Student: The target is an N-acetyltransferase from Bacillota, with this sequence: MVLVTNTVISADPVSLEKELIEIYQRAYVSMPAYAYTERSEIEHYLKWLRRRAGEGFLLARVESQAVGFIAVDDHWKTWYGENVGAVHELVVDPRYQGRGIGRQLLRKGIQFLQDRGVRRIELWVGERNDKAHKFYRSEGFVDAGKWGKWVRMLKELW

The starting minibinder is: SIREEIVKILKQSPGPTAYKRVMAYLKRKKLNLSQDDQDFVFEFIRFSDDDKEELADLILKRAQ

Predicted complex (target, then binder):
């Protein structure tokens, strides 16, 4: 299903790998401490994200251009042994920020998890990434711990 | 010690490379992680040096 935002539930054509790497790099240019910076590492990370997310890897497009993605995982096991949903990554090309694309991706990802029976979603946000932290709080996530430079956030679903 | 060697590997290499080397080292020491624990390590391996010591402790707690 494609929403007004041109979000497309993903296929993985080879040509998108370049676009997704570039989106990831641009999204973290101001916060490199929270991201991989080398291309081969980003490629490995994206492959891991796709494997974990499967159908939960959702792509946003504007006029056929990829502008963002989310990877949600409906079968993540926390280090505490709890089975939850996870948001492993959410990025939007900074050239397209301010259009609500991140919120639309997140809400679509949450809907995917709800449809799969997920009751609780976990994510981790960089402790100095105030914008993302405020964004997730506005979407119903609450602080639930910290590990190193990362803040754990949880959202209950019903 | 095994702990010290894991910390050394985690500090010497960037994320995916460190992950690969840690997994190879554990295999040589005949220590096993479940797939879930391997995926956990992969997700969290990009933490700071202080977090890498804590990550090494978690790996050893779960490895068998």
């Amino acid at each position: 299903m494609v929403l007004v935002t041109n979000t497309v539930i993903s296929a993985d054509p080879v040509s998108l790998e370049k676009e997704l790497i570039e989106i990831y790099q641009r999204a973290y240019v101001s916060m490199p401490a929270y991201a991989y910076t080398e291309r081969s590492e980003i490629e490995h990370y994206l492959k891991w994200l796709r494997r974990r997310a499967g159908e939960g890897f959702l792509l946003a497009r504007v006029e056929s251009q990829a502008v963002g993605f989310i990877a949600v995982d409906d079968h993540w096991k926390t280090w505490y042994g709890e089975n939850v949903g996870a948001v492993h990554e959410l990025v939007v090309d900074p050239r397209y920020q301010g259009r609500g694309i991140g919120r639309q991706l997140l809400r679509k990802g949450i809907q995917f998890l709800q449809d799969r029976g997920v009751r609780r979603i976990e994510l981790w946000v960089g402790e100095r990434n105030d914008k993302a932290h405020k964004f997730y709080r506005s979407e119903g996530f609450v602080d639930a711990g910290k590990w190193g430079k990362w803040v754990r956030m949880l959202k209950e679903l019903w | 010690s095994i702990r010290e060697e894991i910390v050394k590997i985690l500090k010497q290499s960037p994320g995916p490379t460190a992950y690969k080397r840690v997994m190879a080292y554990l295999k040589r020491k005949k220590l096993n992680l479940s797939q879930d624990d391997q995926d956990f390590v992969f997700e969290f391996i990009r933490f700071s040096d202080d977090d890498k010591e804590e990550l090494a402790d978690l790996i050893l707690k779960r490895a068998q």

Tutor: All structures and outcomes here are computed predictions, with no experiment to confirm them.

Student: What does P16A+F44I do to the starting binder?

Tutor: It comes out behind in the prediction. P16, in the binder's second helix, rests against target Y36, E41 and H44. Alanine keeps only E41, adding a backbone hydrogen bond to it. In the third helix, binder F44 lies against target W124 and W147, whereas isoleucine finds no lasting partner. Losing that aromatic packing is a plausible cost, though either mutation could be responsible.

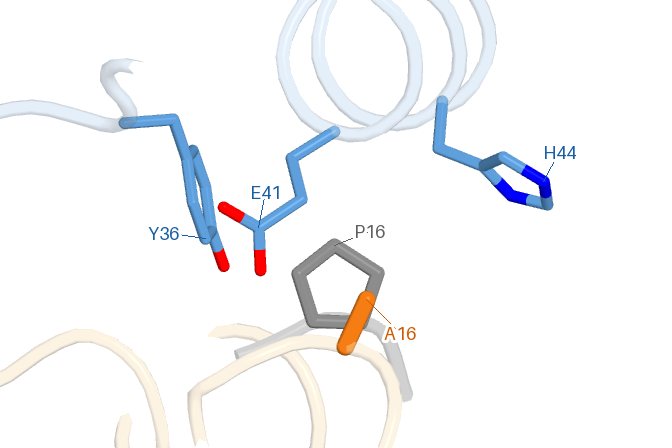
P16A is shown near target Y36, E41 and H44, with the old side chain gray, the new one orange and target residues blue. Throughout, dashed lines are the polar contacts of just the one model drawn; the text follows the consensus of the predictions, so the two can differ.

Student: How about P16Y+E54W?

Tutor: The prediction puts this variant behind the starting design, which remains the template. Tyrosine at binder position 16 touches only target H44. In the binder's fourth helix, tryptophan at 54 still meets target W147 but loses the glutamate's hydrogen bond to it. The added bulk seems to buy no new partners at either site.

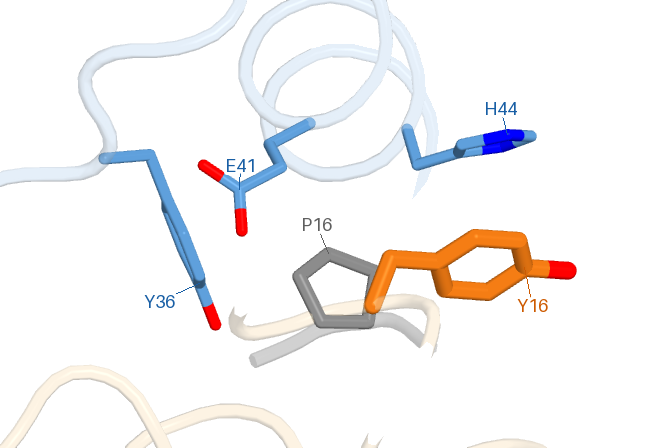
P16Y is shown with target Y36, E41 and H44.

Student: What happens with E43K alone?

Tutor: It comes out ahead and becomes the template. Lysine, in the binder's third helix, keeps the glutamate's packing against target W48 and W76 and also reaches target H88, forming a hydrogen bond. Its long chain can lie along aromatic rings while its tip donates that bond, which probably explains the gain. Removing a negative charge near target E122 may help too.

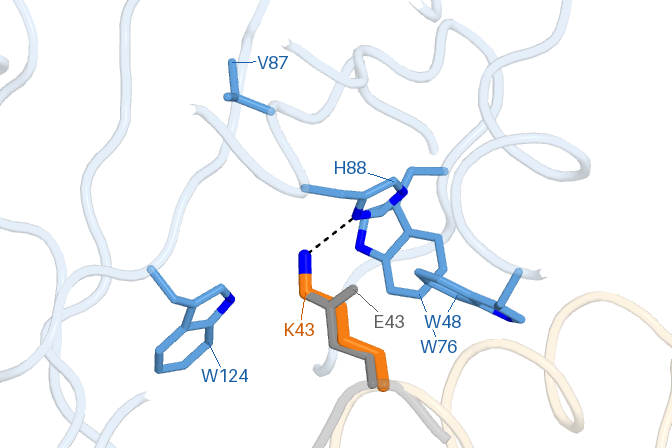
E43K is shown with target W48, W76, V87, H88 and W124.

Student: And P16L+F40L on that template?

Tutor: This pair moves ahead in the prediction, so both are carried forward with K43. In the template, binder P16 touches target Y36 and E41. Leucine adds target H44 and a backbone hydrogen bond to E41, which proline, lacking an amide hydrogen, cannot donate. Binder L40, in the third helix, covers target W76, T78 and W79 just as phenylalanine does, and binder F44 gains contact with W79. The credit cannot be divided between the mutations.

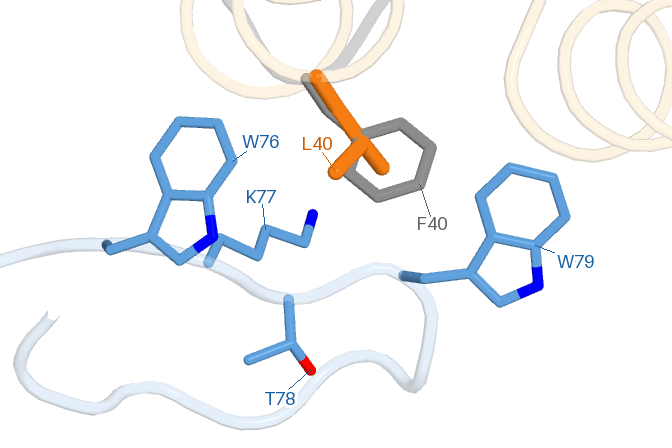
F40L is shown with target W76, K77, T78 and W79.

Student: Where does F42M+L55I land?

Tutor: Behind the template. Binder F42, in the third helix, sits against H44, Y45 and W48 on a target helix, and methionine loses Y45. At binder position 55, in the fourth helix, either side chain touches target W147. The visible change points toward the missing ring at 42, without proving it.

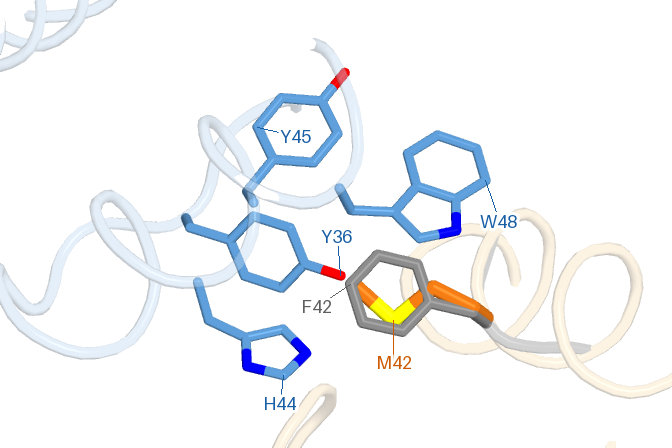
F42M is shown with target Y36, H44, Y45 and W48.

Student: What about F42L by itself?

Tutor: It also falls behind. Like methionine, leucine keeps target H44 and W48 but misses Y45. Nearby, binder R46 trades a salt bridge with target E89 for a hydrogen bond to the backbone of target Y34. Since this mutation stands alone, it suggests that being hydrophobic is not enough at 42, where a flat ring spans the target's aromatic patch better.

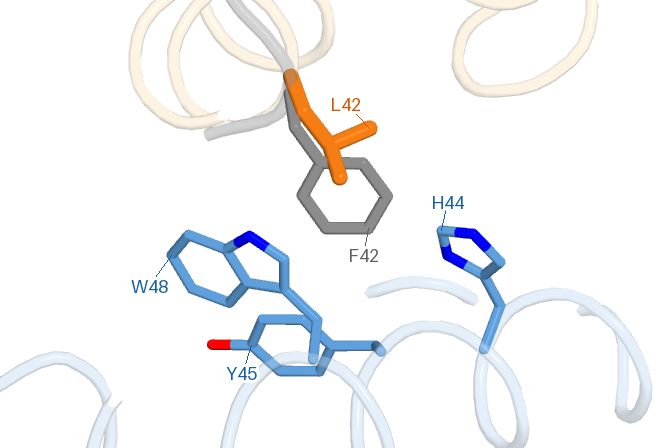
F42L is shown with target H44, Y45 and W48.

Student: How does L40F+E54M fare?

Tutor: The template stays, as this variant comes out behind. Phenylalanine at binder position 40 holds target W79 but loses W76 and T78. Methionine at 54 keeps target W147, without the glutamate's hydrogen bond or its contact with W79. Binder R46 also loses its bonds to target Y45 and E89. Phenylalanine reaches W76 and T78 in an earlier template, so I would not blame its shape alone.

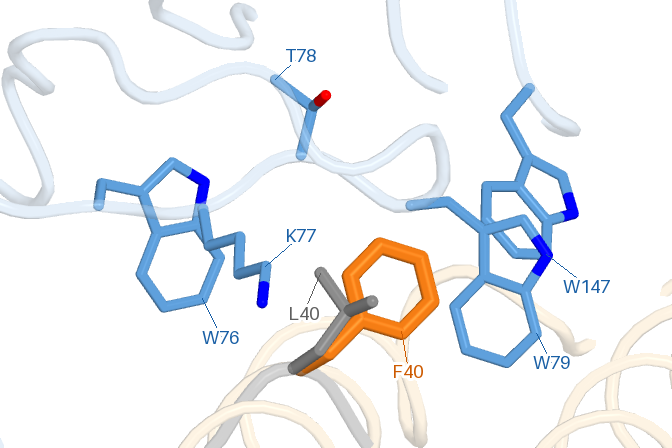
L40F is shown with target W76, K77, T78, W79 and W147.

Student: What does R46Q+L58E do?

Tutor: It finishes about level, and neither mutation is kept. Binder R46, in the third helix, hydrogen-bonds to target Y24 and Y45, pairs with E89 and leans on Y36. Glutamine retains only the Y36 contact. In the fourth helix, glutamate at 58 touches target W79 as leucine does. The arginine's polar contacts may be worth less than they appear, unless the other mutation offsets their loss.

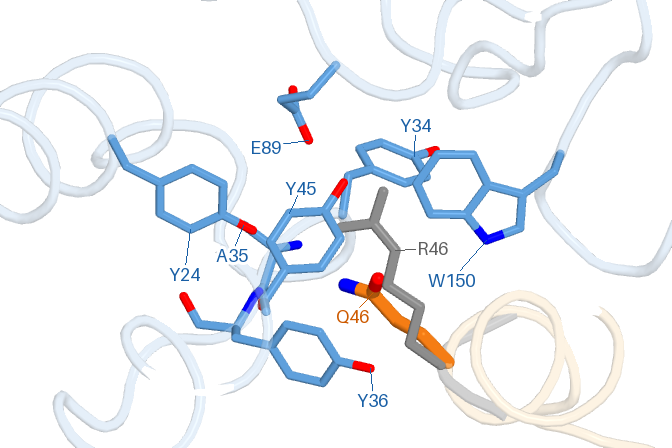
R46Q is shown with target Y24, Y34, A35, Y36, Y45, E89 and W150.

Student: And F44W+D51V?

Tutor: The prediction shows no real change, so the template stands. Tryptophan at binder position 44 meets the same target residues as phenylalanine: W79, W124 and W147. Valine at 51, in a binder loop, stays against W147 but gives up the aspartate's hydrogen bond to the backbone of target G148. A larger ring seems to be tolerated at 44.

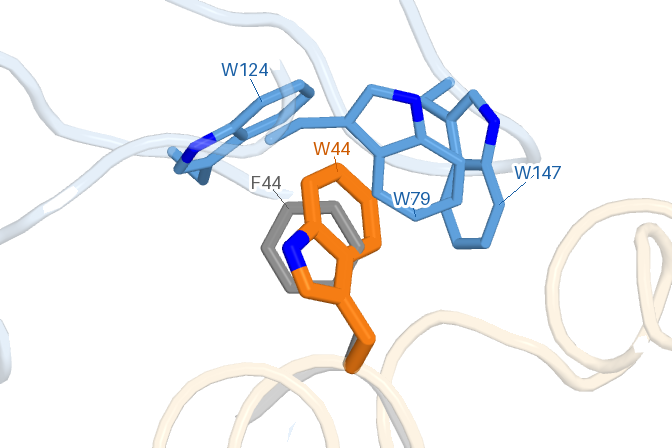
F44W is shown with target W79, W124 and W147.

Student: What comes of D39Y+L55M?

Tutor: That variant comes out far behind. Binder D39, in the third helix, forms salt bridges with target R51 and R52 and a hydrogen bond to target W48. Tyrosine lies against these residues but makes none of those bonds, and binder D36 loses its own salt bridge to R52. Methionine at 55 keeps target W147 and adds W79. The likeliest cause is the loss of negative charge facing the arginines.

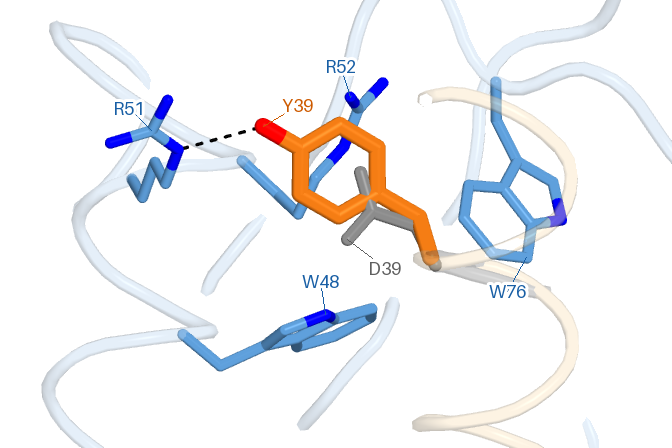
D39Y is shown with target W48, R51, R52 and W76.

Student: How does L58I compare?

Tutor: It is roughly even with the template and is not adopted. Both side chains rest on target W79, so moving the branch point appears to matter little. Binder R46 switches its hydrogen bond from target Y45 to the backbone of target Y34, with no evident effect.

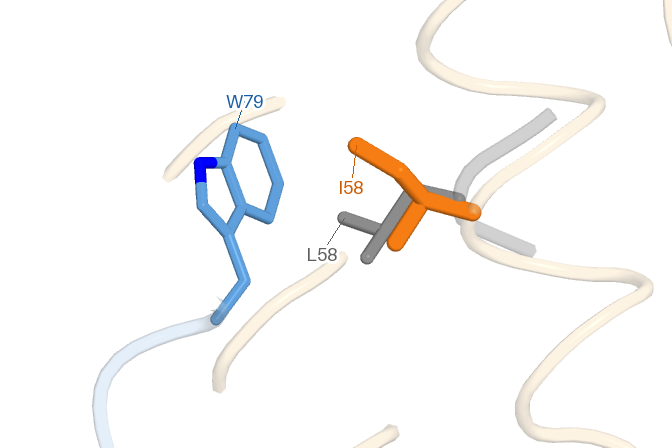
L58I is shown with target W79.

Student: What about F42Y+R62H?

Tutor: It comes out ahead, and both mutations join the template. Tyrosine at binder position 42 preserves the ring's packing on target H44, Y45 and W48 and adds a hydrogen bond to H44. In the fourth helix, binder R62 sits near target K77, another positive charge. Histidine removes that likely repulsion, keeps the hydrogen bond to the backbone of target W79 and packs against that residue too. Either mutation could supply the gain, which comes despite binder E54 losing its hydrogen bond to target W147.

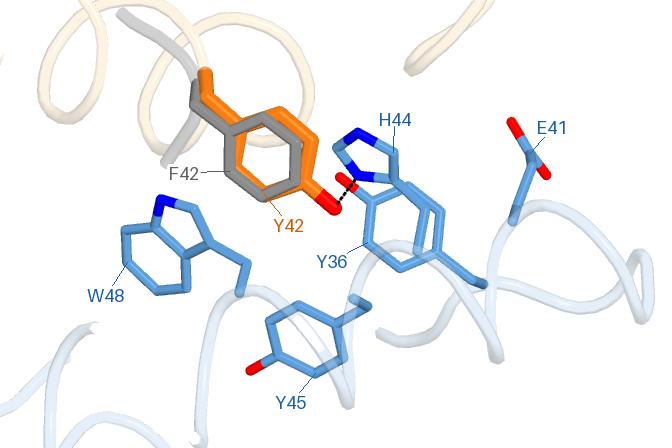
F42Y is shown with target Y36, E41, H44, Y45 and W48.

Student: What does Y42L do in this setting?

Tutor: It drops behind the new template. Leucine loses the hydrogen bond to target H44 and the contact with Y45, and binder L16 comes away from target E41. Leucine has now trailed both phenylalanine and tyrosine as a lone mutation, which strengthens the case for a ring at 42.

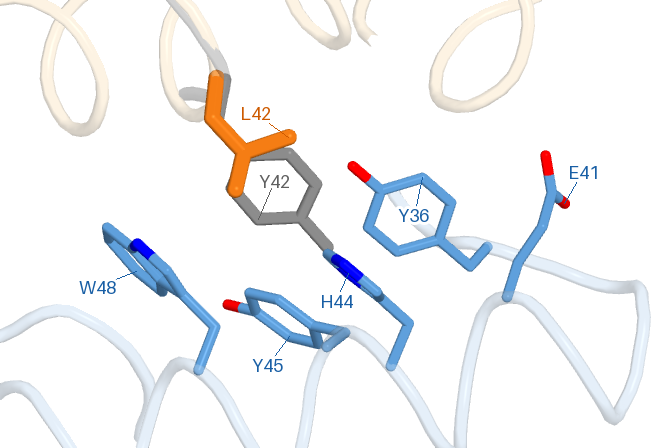
Y42L is shown with target Y36, E41, H44, Y45 and W48.

Student: And D39N+R46V?

Tutor: The prediction places it far behind. Asparagine at binder position 39 still hydrogen-bonds to target W48, but the salt bridges to R51 and R52 vanish, as does the one from binder D36. Valine at 46 keeps target Y36 while losing W150 and the bond to the Y34 backbone. Asparagine is nearly aspartate's shape, so this result and the D39Y variant together implicate charge, although neither changes 39 alone.

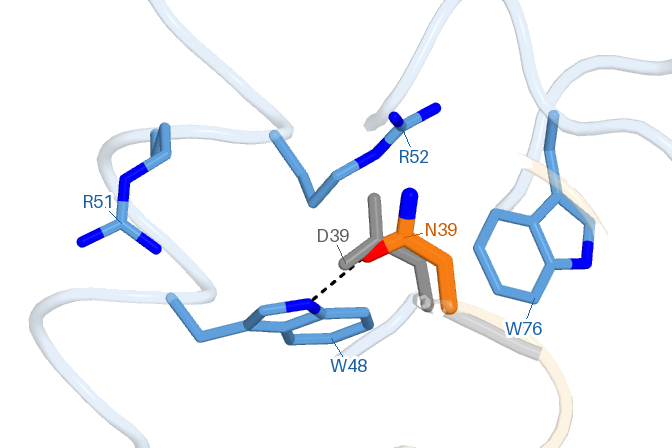
D39N is shown with target W48, R51, R52 and W76.

Student: How does F44N+D49E turn out?

Tutor: It comes out behind. The small, polar asparagine at binder position 44 keeps target W79 and W147 but loses W124. In the binder's loop, D49 forms a salt bridge with target K149, whereas the longer glutamate only grazes it. Both losses could contribute, and keeping the charge evidently does not guarantee the pairing.

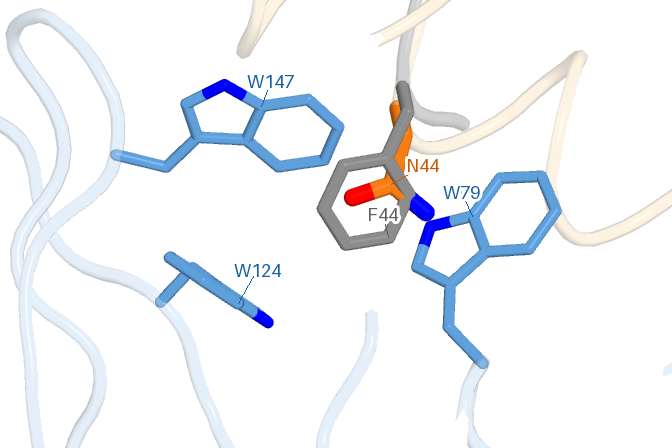
F44N is shown with target W79, W124 and W147.

Student: What is the outcome of L40V+L58W?

Tutor: It is about level, leaving the template unchanged. Valine at binder position 40 keeps target W76 and W79 but not T78. Tryptophan at 58 stays on W79 and adds a hydrogen bond to its backbone, while losing target W147. Binder D37 gains a salt bridge with target K77, and binder K43 leaves target W48. These gains and losses may simply cancel.

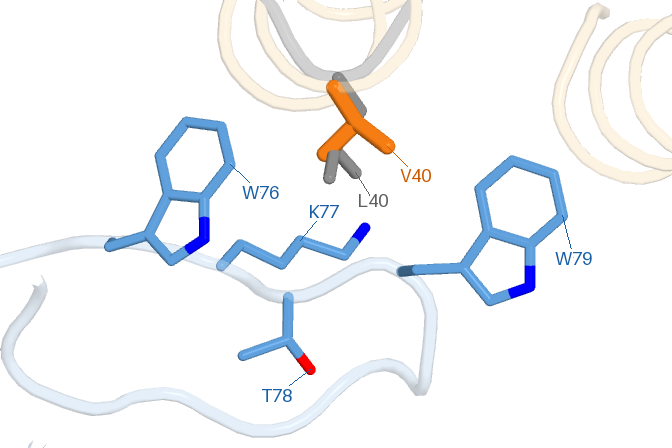
L40V is shown with target W76, K77, T78 and W79.

Student: Which design is best overall?

Tutor: The one carrying P16L+F40L+F42Y+E43K+R62H, which comes out far ahead of the start and has a confidently predicted interface. Its sequence is: SIREEIVKILKQSPGLTAYKRVMAYLKRKKLNLSQDDQDLVYKFIRFSDDDKEELADLILKHAQ

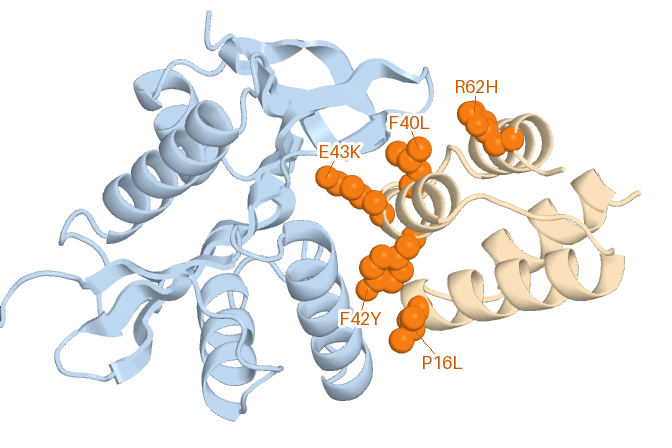
The final complex is shown with the target pale blue, the binder pale orange and the side chains that differ from the start as orange spheres.

Student: So what does this target want from a binder?

Tutor: The predictions favor a binder whose third helix covers the target's aromatic surface, with polar groups placed to meet specific partners. They favor aspartate at binder position 39, facing target R51 and R52; an aromatic ring at 42, across target H44, Y45 and W48; and lysine at 43, reaching target H88. Binder position 44 appears to want a ring against target W79, W124 and W147. The lysine and the ring at 42 have the clearest support, since single mutations test them.

Around that core, the best design has leucines at 16 and 40, tyrosine as the ring at 42 and histidine at 62, each gained as part of a pair. Binder position 58 seems permissive. The predictions argue against neutralizing 39 or replacing the rings at 42 and 44 with non-aromatic side chains and, more tentatively, against swapping binder E54 for a hydrophobic residue or lengthening binder D49.